The target is an SRPBCC family protein.

Target sequence: MRNLAEETILLPISIKKVYSLLSNLKNYKKLLKKHTKEWKFDGDVCSFIYDGSTFTQLKMYENKLNEKIVVGTFGNNSVDFDMELLFFDLGKEGTNFKMIIKADMNPIMASMASSAMEELQKHFIQGLKKELGLPSEEEKK

Starting nanobody, numbered sequentially along the chain: QVQLVESGGGLVQAEGSLRLSCLVSGDVPNIYRMGWYRQAPGKQREFVARIDNNDDTDYADSVRGRFTISKDNSKKTLYLQMGSLQPEDTAVYYCRLHSDDSYWGQGTQVTVSS

Backbone model:
Amino acid sequence: MRNLAEETILLPISIKKVYSLLSNLKNYKKLLKKHTKEWKFDGDVCSFIYDGSTFTQLKMYENKLNEKIVVGTFGNNSVDFDMELLFFDLGKEGTNFKMIIKADMNPIMASMASSAMEELQKHFIQGLKKELGLPSEEEKK
Amino acid sequence: QVQLVESGGGLVQAEGSLRLSCLVSGDVPNIYRMGWYRQAPGKQREFVARIDNNDDTDYADSVRGRFTISKDNSKKTLYLQMGSLQPEDTAVYYCRLHSDDSYWGQGTQVTVSS
């Protein structure tokens, strides 16, 4: 499995609030609203159309309180990947949040897919900051 | 030291059946799903079936309705029951554990003759 995209950010928000937001798949619709449509939810599975045409279906496979979340593809997807969300408590400084997108593909395919996964990660993080009431790159313009 | 040992592959006639097994030796922390993948000659490795800790299953469209994934946690064994086999199912089949690290078996050959 290869890391297609990896980002670490400091969020001046308590770890409890950041984790609570991300531990519920229903909140992911809000994070990706500008880039997705046709959301459906069934228990711990969600589905949507990404970027106008790509059907994506995700399931939360691991959920460790204030520590780690694993969300990965479920069913038939164009790309098969896992997202690891890692949370580190910085006390008064907030939360160190790390997001890793992993896929099992050869080096050539991984190189071709990394740009798309980095863009997905960028959209996710921008949405996360907006939902937490923080400045995002879009708001800075 | 974690090892995954596949067995149950072989030569079978079209429309036949096989049952693959994957024995997990050693302790693997934080497994969140397990699965089978296959690689045919000249093709990339592809997903076949997955099962998670809640026993929810997931299949590639090409095998849905013909293959059944299962596990026995007490025996530390993952299974793939393959029915209605066709020549296009010919491949090396690999078992995989999804955890903090990714673990793969060495593979078992399945050959389906017409």

All structures and changes in binding described here are predicted, not measured.

## Step 1: positions 32, 33, 57 and 100

The binder variant with tyrosine 32 to aspartate, arginine 33 to threonine, threonine 57 to isoleucine and aspartate 100 to serine is predicted to bind far less strongly than its parent, the starting design.

In the parent, Tyr32 lies against target Tyr61 and Val70 and hydrogen-bonds to Asp82, while binder Arg33 and Asp100 form salt bridges with target Asp82 and Lys68, respectively. The variant has no reliable pose. Removing those side chains and placing an acid near Asp82 plausibly hurts, though no single mutation can be blamed.

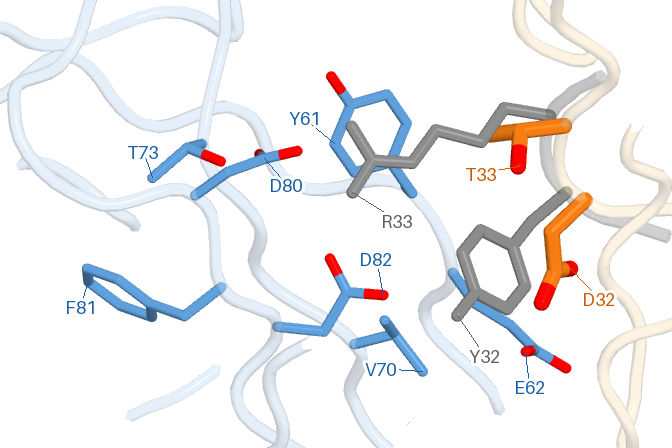
Arginine 33 to threonine and tyrosine 32 to aspartate, overlaid on the parent's pose, with old side chains gray, new ones orange and target residues, including Tyr61, Val70 and Asp82, blue. The close-ups each come from a single predicted structure, whose polar contacts are dashed; only those that persist from model to model count as bonds in the text.

## Step 2: positions 52 and 100

Introducing aspartate 52 to glutamate and aspartate 100 to asparagine into the binder sharply lowers its predicted affinity.

The parent's aspartates pair with target Lys59 and Lys68, respectively. Glutamate keeps the charge but reaches farther, and asparagine keeps the size but is neutral. Either could spoil a salt bridge, but the variant's placement is too uncertain to tell.

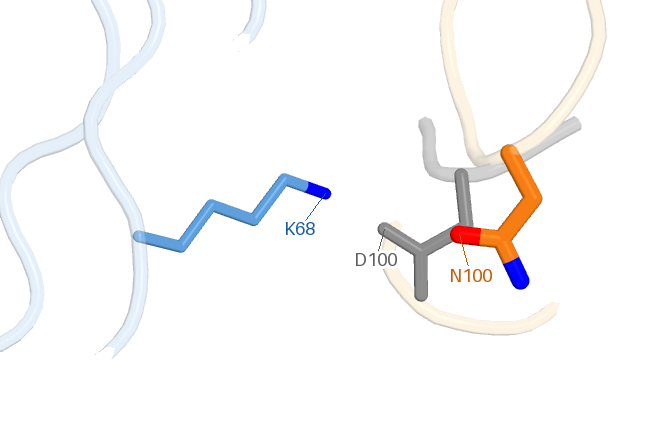
Aspartate 100 to asparagine beside target Lys68.

## Step 3: positions 33, 56, 58 and 96

With arginine 33 to lysine, aspartate 56 to serine, aspartate 58 to serine and arginine 96 to serine in place, the target is predicted to be engaged about as well as by the parent.

Binder Lys33 loses arginine's hydrogen bonds but still touches target Tyr61 and pairs with Asp82. Binder Ser56 gives up both a salt bridge to target Lys59 and an unfavorable approach to Asp44. Ser58 stays against target Phe74, and Arg96 had little contact to lose. The effects may be small or may cancel, and the parent stays.

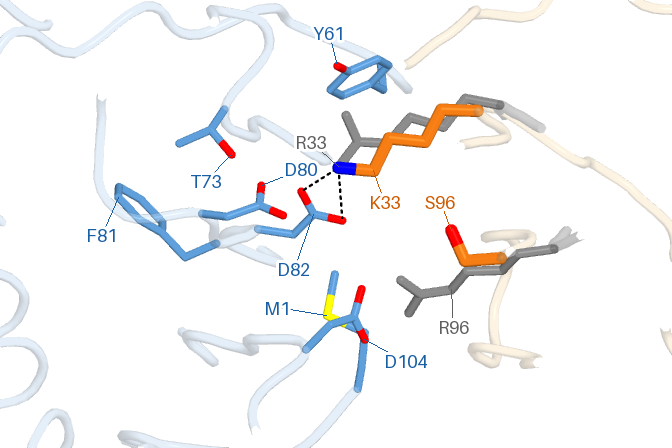
Arginine 33 to lysine and arginine 96 to serine, with target Met1, Tyr61, Asp82 and Asp104.

## Step 4: position 56

Our model suggests that aspartate 56 to glycine enhances recognition of the target.

This CDR2 aspartate pairs with target Lys59 but also sits near target Asp44, another negative charge. Glycine only grazes Lys59, so relief from repulsion, or a more flexible loop, may outweigh the lost salt bridge. Elsewhere, binder Tyr32 settles against target Asp82, and binder Asp100 no longer lies close to target Glu62. This variant becomes the parent.

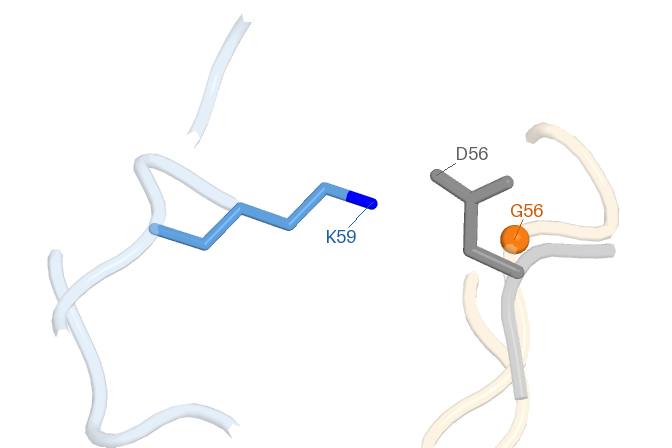
Aspartate 56 to glycine beside target Lys59.

## Step 5: positions 30, 33, 58 and 102

The mutations are asparagine 30 to serine, arginine 33 to lysine, aspartate 58 to asparagine and serine 102 to asparagine. Predicted affinity for the target: much worse.

In the parent these residues meet target Lys64, Asp82, Phe74 and Met1, respectively. Each swap is chemically mild, yet together they leave no dependable pose. Lys33 is tolerated in step 3, so the old contacts offer no clear culprit.

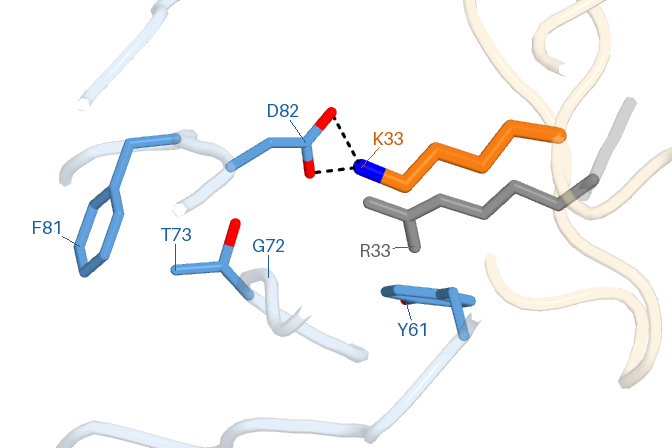
Arginine 33 to lysine near target Tyr61, Thr73 and Asp82.

## Step 6: positions 58 and 98

On this prediction, aspartate 58 to asparagine with histidine 98 to arginine would make binding much weaker than the parent's.

Binder Asp58 rests on target Phe74 and hydrogen-bonds to the Gly75 backbone, while His98, in CDR3, hydrogen-bonds to target Asp82. Arginine would seem to suit that acidic partner, but the variant cannot be placed with confidence, and the contacts do not explain the loss.

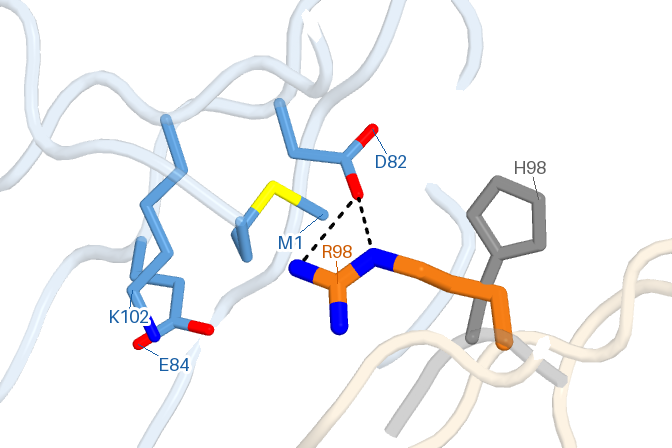
Histidine 98 to arginine among target Met1, Asp82, Glu84 and Lys102.

## Step 7: positions 32, 52, 57 and 58

It seems from the prediction that the variant with tyrosine 32 to phenylalanine, aspartate 52 to asparagine, threonine 57 to leucine and aspartate 58 to serine binds far less strongly than the parent.

Phenylalanine lacks the hydroxyl available to bond with target Asp82, and asparagine lacks the charge that pairs with target Lys59. No convincing pose emerges. Keeping shape while losing polar chemistry may be insufficient here, although the other two mutations could contribute.

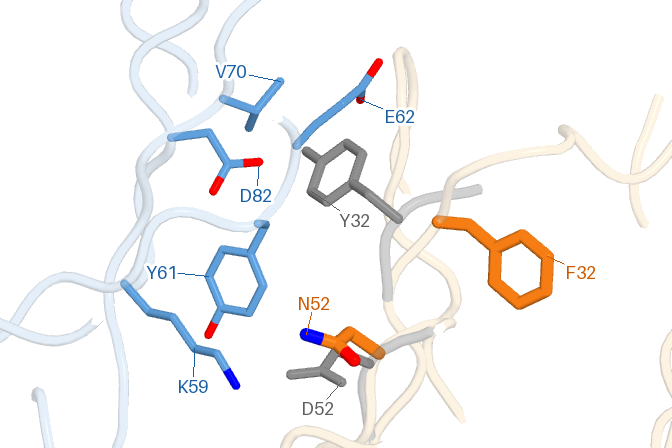
Tyrosine 32 to phenylalanine and aspartate 52 to asparagine, with target Lys59, Tyr61 and Asp82.

## Step 8: positions 32, 33, 59 and 102

Introducing tyrosine 32 to isoleucine, arginine 33 to tyrosine, tyrosine 59 to phenylalanine and serine 102 to aspartate greatly lowers the binder's computed affinity.

The parent's Tyr32 and Arg33 both engage Tyr61 and Asp82 on the target's strands. The mutations remove the flat ring from one position and the positive charge from the other, which may be why the variant finds no settled pose. Binder Ser102, beside target Met1, could also matter.

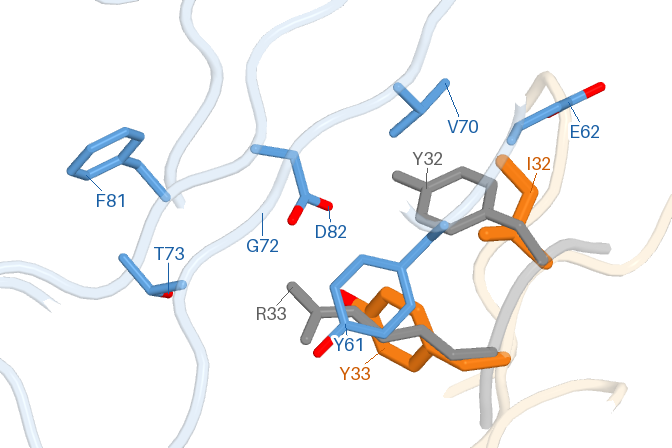
Arginine 33 to tyrosine and tyrosine 32 to isoleucine, overlaid on the parent's pose near target Tyr61, Val70 and Asp82.

## Step 9: positions 30, 56, 98 and 100

With asparagine 30 to arginine, glycine 56 to aspartate, histidine 98 to arginine and aspartate 100 to serine in place, modelled engagement of the target is worse than the parent's.

The binder shifts. Its Arg98 forms salt bridges with target Asp80 and Asp82, Asp56 regains target Lys59, and Arg30 lies against target Glu62. However, Ser100 cannot keep the salt bridge to target Lys68, and binder Tyr32 leaves Asp82 for Glu62. These losses, or the reversal of step 4, may outweigh the new charge pairs.

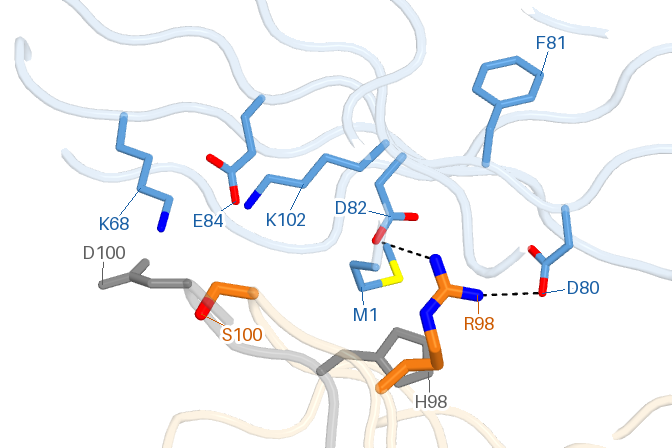
Aspartate 100 to serine and histidine 98 to arginine, with target Lys68, Asp80, Asp82 and Lys102.

## Step 10: positions 58 and 100

Our model suggests that aspartate 58 to phenylalanine with aspartate 100 to asparagine severely hinders recognition of the target.

A bulky ring replaces a short side chain beside target Phe74 and Gly75, and the charge facing target Lys68 disappears again. Crowding and lost attraction are both plausible, but there is no trustworthy pose to separate them.

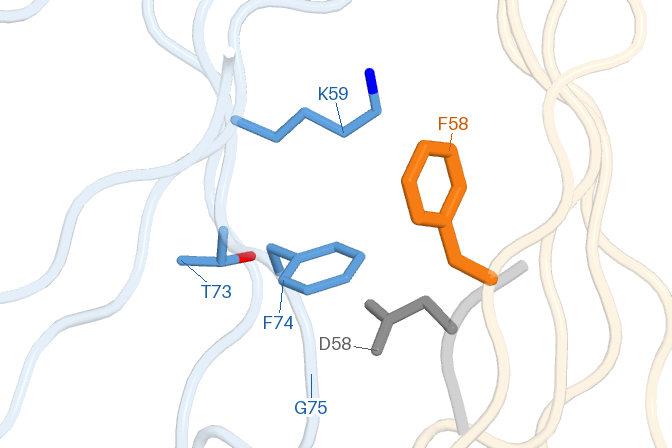
Aspartate 58 to phenylalanine beside target Phe74 and Gly75.

## Step 11: positions 30, 32, 52 and 58

This step makes asparagine 30 to lysine, tyrosine 32 to histidine, aspartate 52 to serine and aspartate 58 to methionine. Expected affinity: far below the parent's.

Histidine offers less ring surface to target Tyr61 and Val70, serine cannot form a salt bridge with target Lys59, and lysine brings a like charge toward target Lys64. Any of these might contribute, as the variant's position remains unresolved.

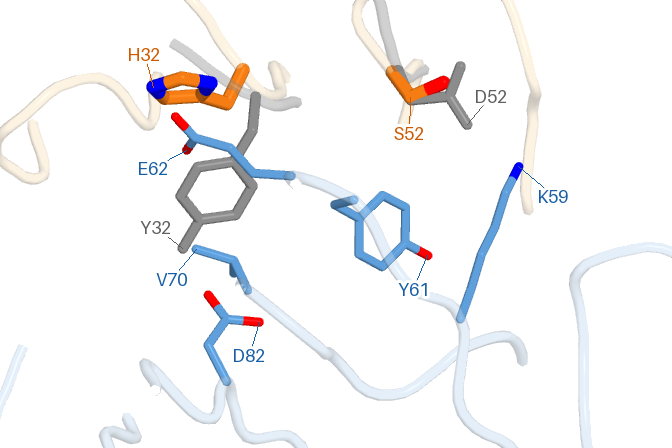
Tyrosine 32 to histidine and aspartate 52 to serine, overlaid on the parent's pose near target Lys59, Tyr61 and Val70.

## Step 12: positions 50, 58, 59 and 102

On this prediction, arginine 50 to tyrosine, aspartate 58 to serine, tyrosine 59 to asparagine and serine 102 to lysine would make binding much weaker.

The parent's Arg50 pairs with target Asp80 and hydrogen-bonds to the Thr73 backbone. Tyrosine cannot supply that charge, and lysine needs more room than serine beside target Met1. Both are suspects, but no clear pose is found to check them against.

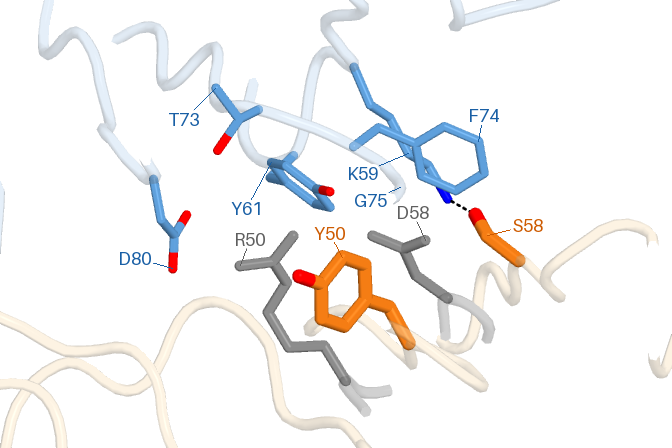
Arginine 50 to tyrosine and aspartate 58 to serine, with target Thr73, Phe74, Gly75 and Asp80.

## Step 13: positions 30, 54, 58 and 98

The variant with asparagine 30 to isoleucine, asparagine 54 to leucine, aspartate 58 to asparagine and histidine 98 to arginine seems, as modelled, to bind more strongly than the parent.

Binder Ile30 trades a hydrogen bond to target Lys64 for packing against Glu62. Leu54 reaches target Asp44 and Lys59, where asparagine made no lasting contact. Asn58 rests on target Phe74 and Gly75 without the old backbone hydrogen bond, and Arg98 touches target Met1 and pairs with Asp80 and Asp82. Binder Tyr32 moves its hydrogen bond from target Asp82 to Glu62.

The mutations at 58 and 98 fare badly by themselves in step 6, so the additions at 30 and 54 make the difference, perhaps through extra packing. All four are carried forward.

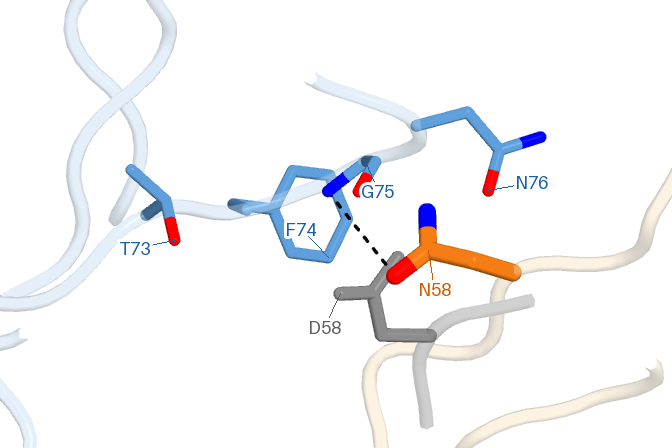
Aspartate 58 to asparagine beside target Phe74, Gly75 and Asn76.

## Step 14: positions 30 and 58

Introducing isoleucine 30 to leucine and asparagine 58 to threonine raises predicted affinity above the new parent's.

Binder Leu30 stays against target Glu62, while Thr58 contacts Gly75 and Asn76 in the target's loop instead of Phe74 and Gly75. Binder Leu54 loses contact with target Lys59. A better local fit is possible, but the contacts do not show which mutation helps. This variant becomes the parent.

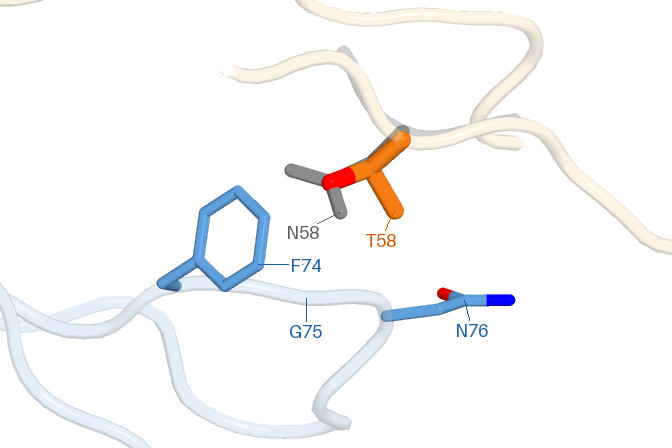
Asparagine 58 to threonine beside target Phe74, Gly75 and Asn76.

## Step 15: position 102

With serine 102 to lysine in place, the target is predicted to be engaged far worse than by the parent.

Binder Ser102 now sits against target Met1 and Asp104 and hydrogen-bonds to the latter. Lysine might be expected to favor that acid, yet this mutation alone leaves no reliable pose. The site probably needs a short side chain more than an opposite charge.

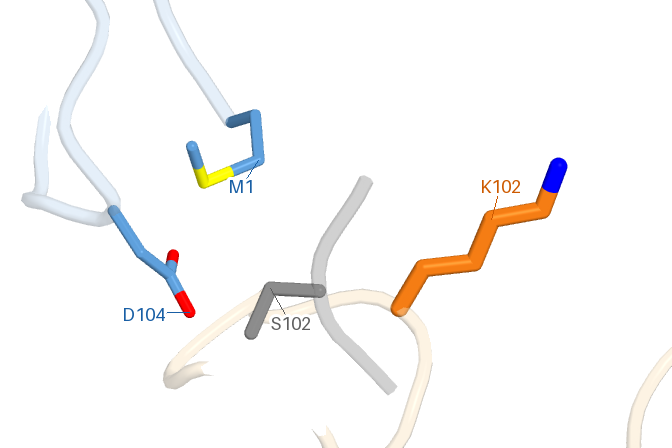
Serine 102 to lysine, overlaid on the parent's pose beside target Met1 and Asp104.

## Step 16: position 54

Our model suggests that leucine 54 to serine hinders recognition of the target.

Serine gains a hydrogen bond to target Lys59 but gives up leucine's packing against Asp44. Binder Thr58 and Arg96 also lose packing against target Asn76 and Asp104, respectively. Nonpolar bulk appears more useful here than a small polar group, consistent with step 13.

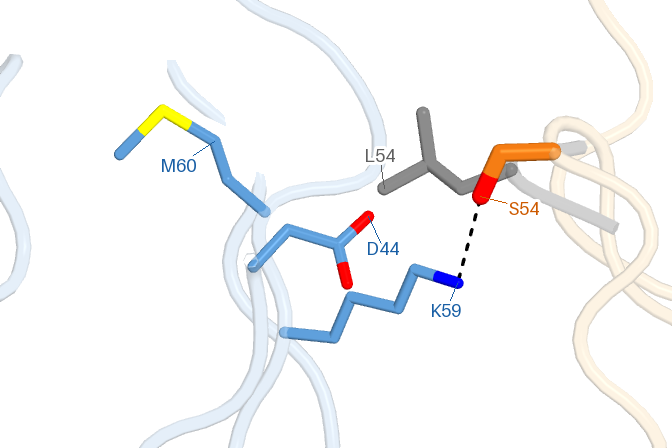
Leucine 54 to serine near target Asp44, Lys59 and Met60.

## Step 17: positions 32 and 53

The mutations are tyrosine 32 to isoleucine and asparagine 53 to tryptophan. Computed affinity for the target: greatly reduced.

The parent's Tyr32 lies across target Tyr61, Glu62 and Val70 and hydrogen-bonds to Glu62, while its Asn53 bonds to the backbone of target Tyr61. Isoleucine has neither ring nor hydroxyl, and tryptophan may be too large so near the backbone. The variant has no dependable pose to confirm either reading.

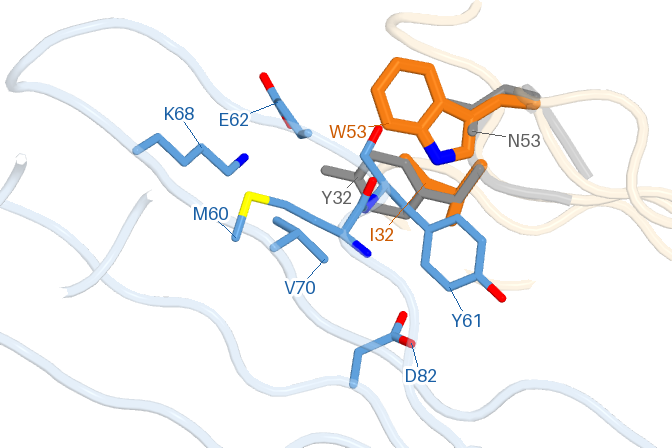
Tyrosine 32 to isoleucine and asparagine 53 to tryptophan, overlaid on the parent's pose near target Tyr61, Glu62 and Val70.

## Step 18: positions 52 and 100

On this prediction, aspartate 52 to glycine with aspartate 100 to arginine would make binding far weaker.

The mutations remove the acids that pair with target Lys59 and Lys68. Arginine could suit nearby target Glu62 and Glu84, but it would also face Lys68 and Lys102. The binder cannot be placed with confidence, and as in step 2, disrupted salt bridges are a likely cause.

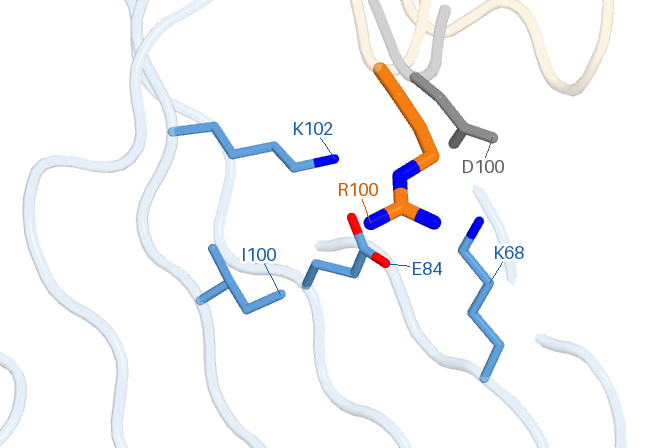
Aspartate 100 to arginine, overlaid on the parent's pose near target Lys68, Glu84 and Lys102.

## The resulting design

The best design is the step 14 variant, predicted to bind far better than the start. Overall it carries asparagine 30 to leucine, asparagine 54 to leucine, aspartate 56 to glycine, aspartate 58 to threonine and histidine 98 to arginine, and its interface is modelled with confidence.

Final sequence: QVQLVESGGGLVQAEGSLRLSCLVSGDVPLIYRMGWYRQAPGKQREFVARIDNLDGTTYADSVRGRFTISKDNSKKTLYLQMGSLQPEDTAVYYCRLRSDDSYWGQGTQVTVSS

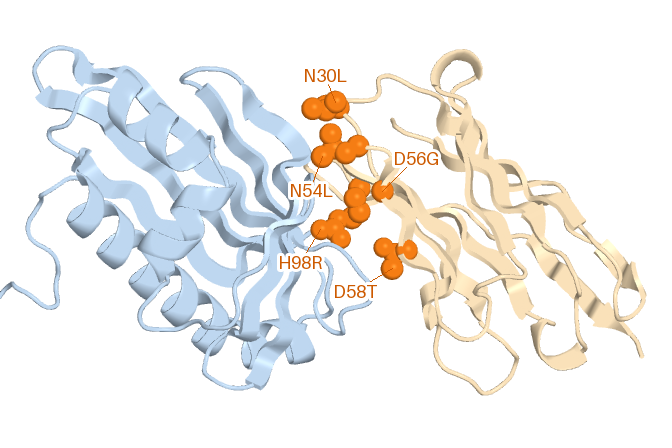
The final complex, with the target pale blue, the binder pale orange and side chains that differ from the start as orange spheres.

## What this target wants

The predictions favor a binder that covers target Tyr61 and Val70 with Tyr32 and matches the surrounding charges. Binder Arg33, Arg96 and Arg98 face the acidic patch of target Asp80, Asp82 and Asp104, although lysine at 33 and serine at 96 are tolerated in one combination. Binder Asp52 and Asp100 pair with target Lys59 and Lys68. Around these, the binder's favored residues are leucine at 30 and 54, glycine at 56, threonine at 58 and a small serine at 102.

Single mutations argue against aspartate at 56, serine at 54 and especially lysine at 102. Every variant that replaces binder Tyr32, Asp52 or Asp100 is also predicted to be weaker, though always alongside other mutations. The predictions favor keeping those three, and judging any new salt bridge by its neighbors, since a nearby like charge or a poor fit may cancel its benefit.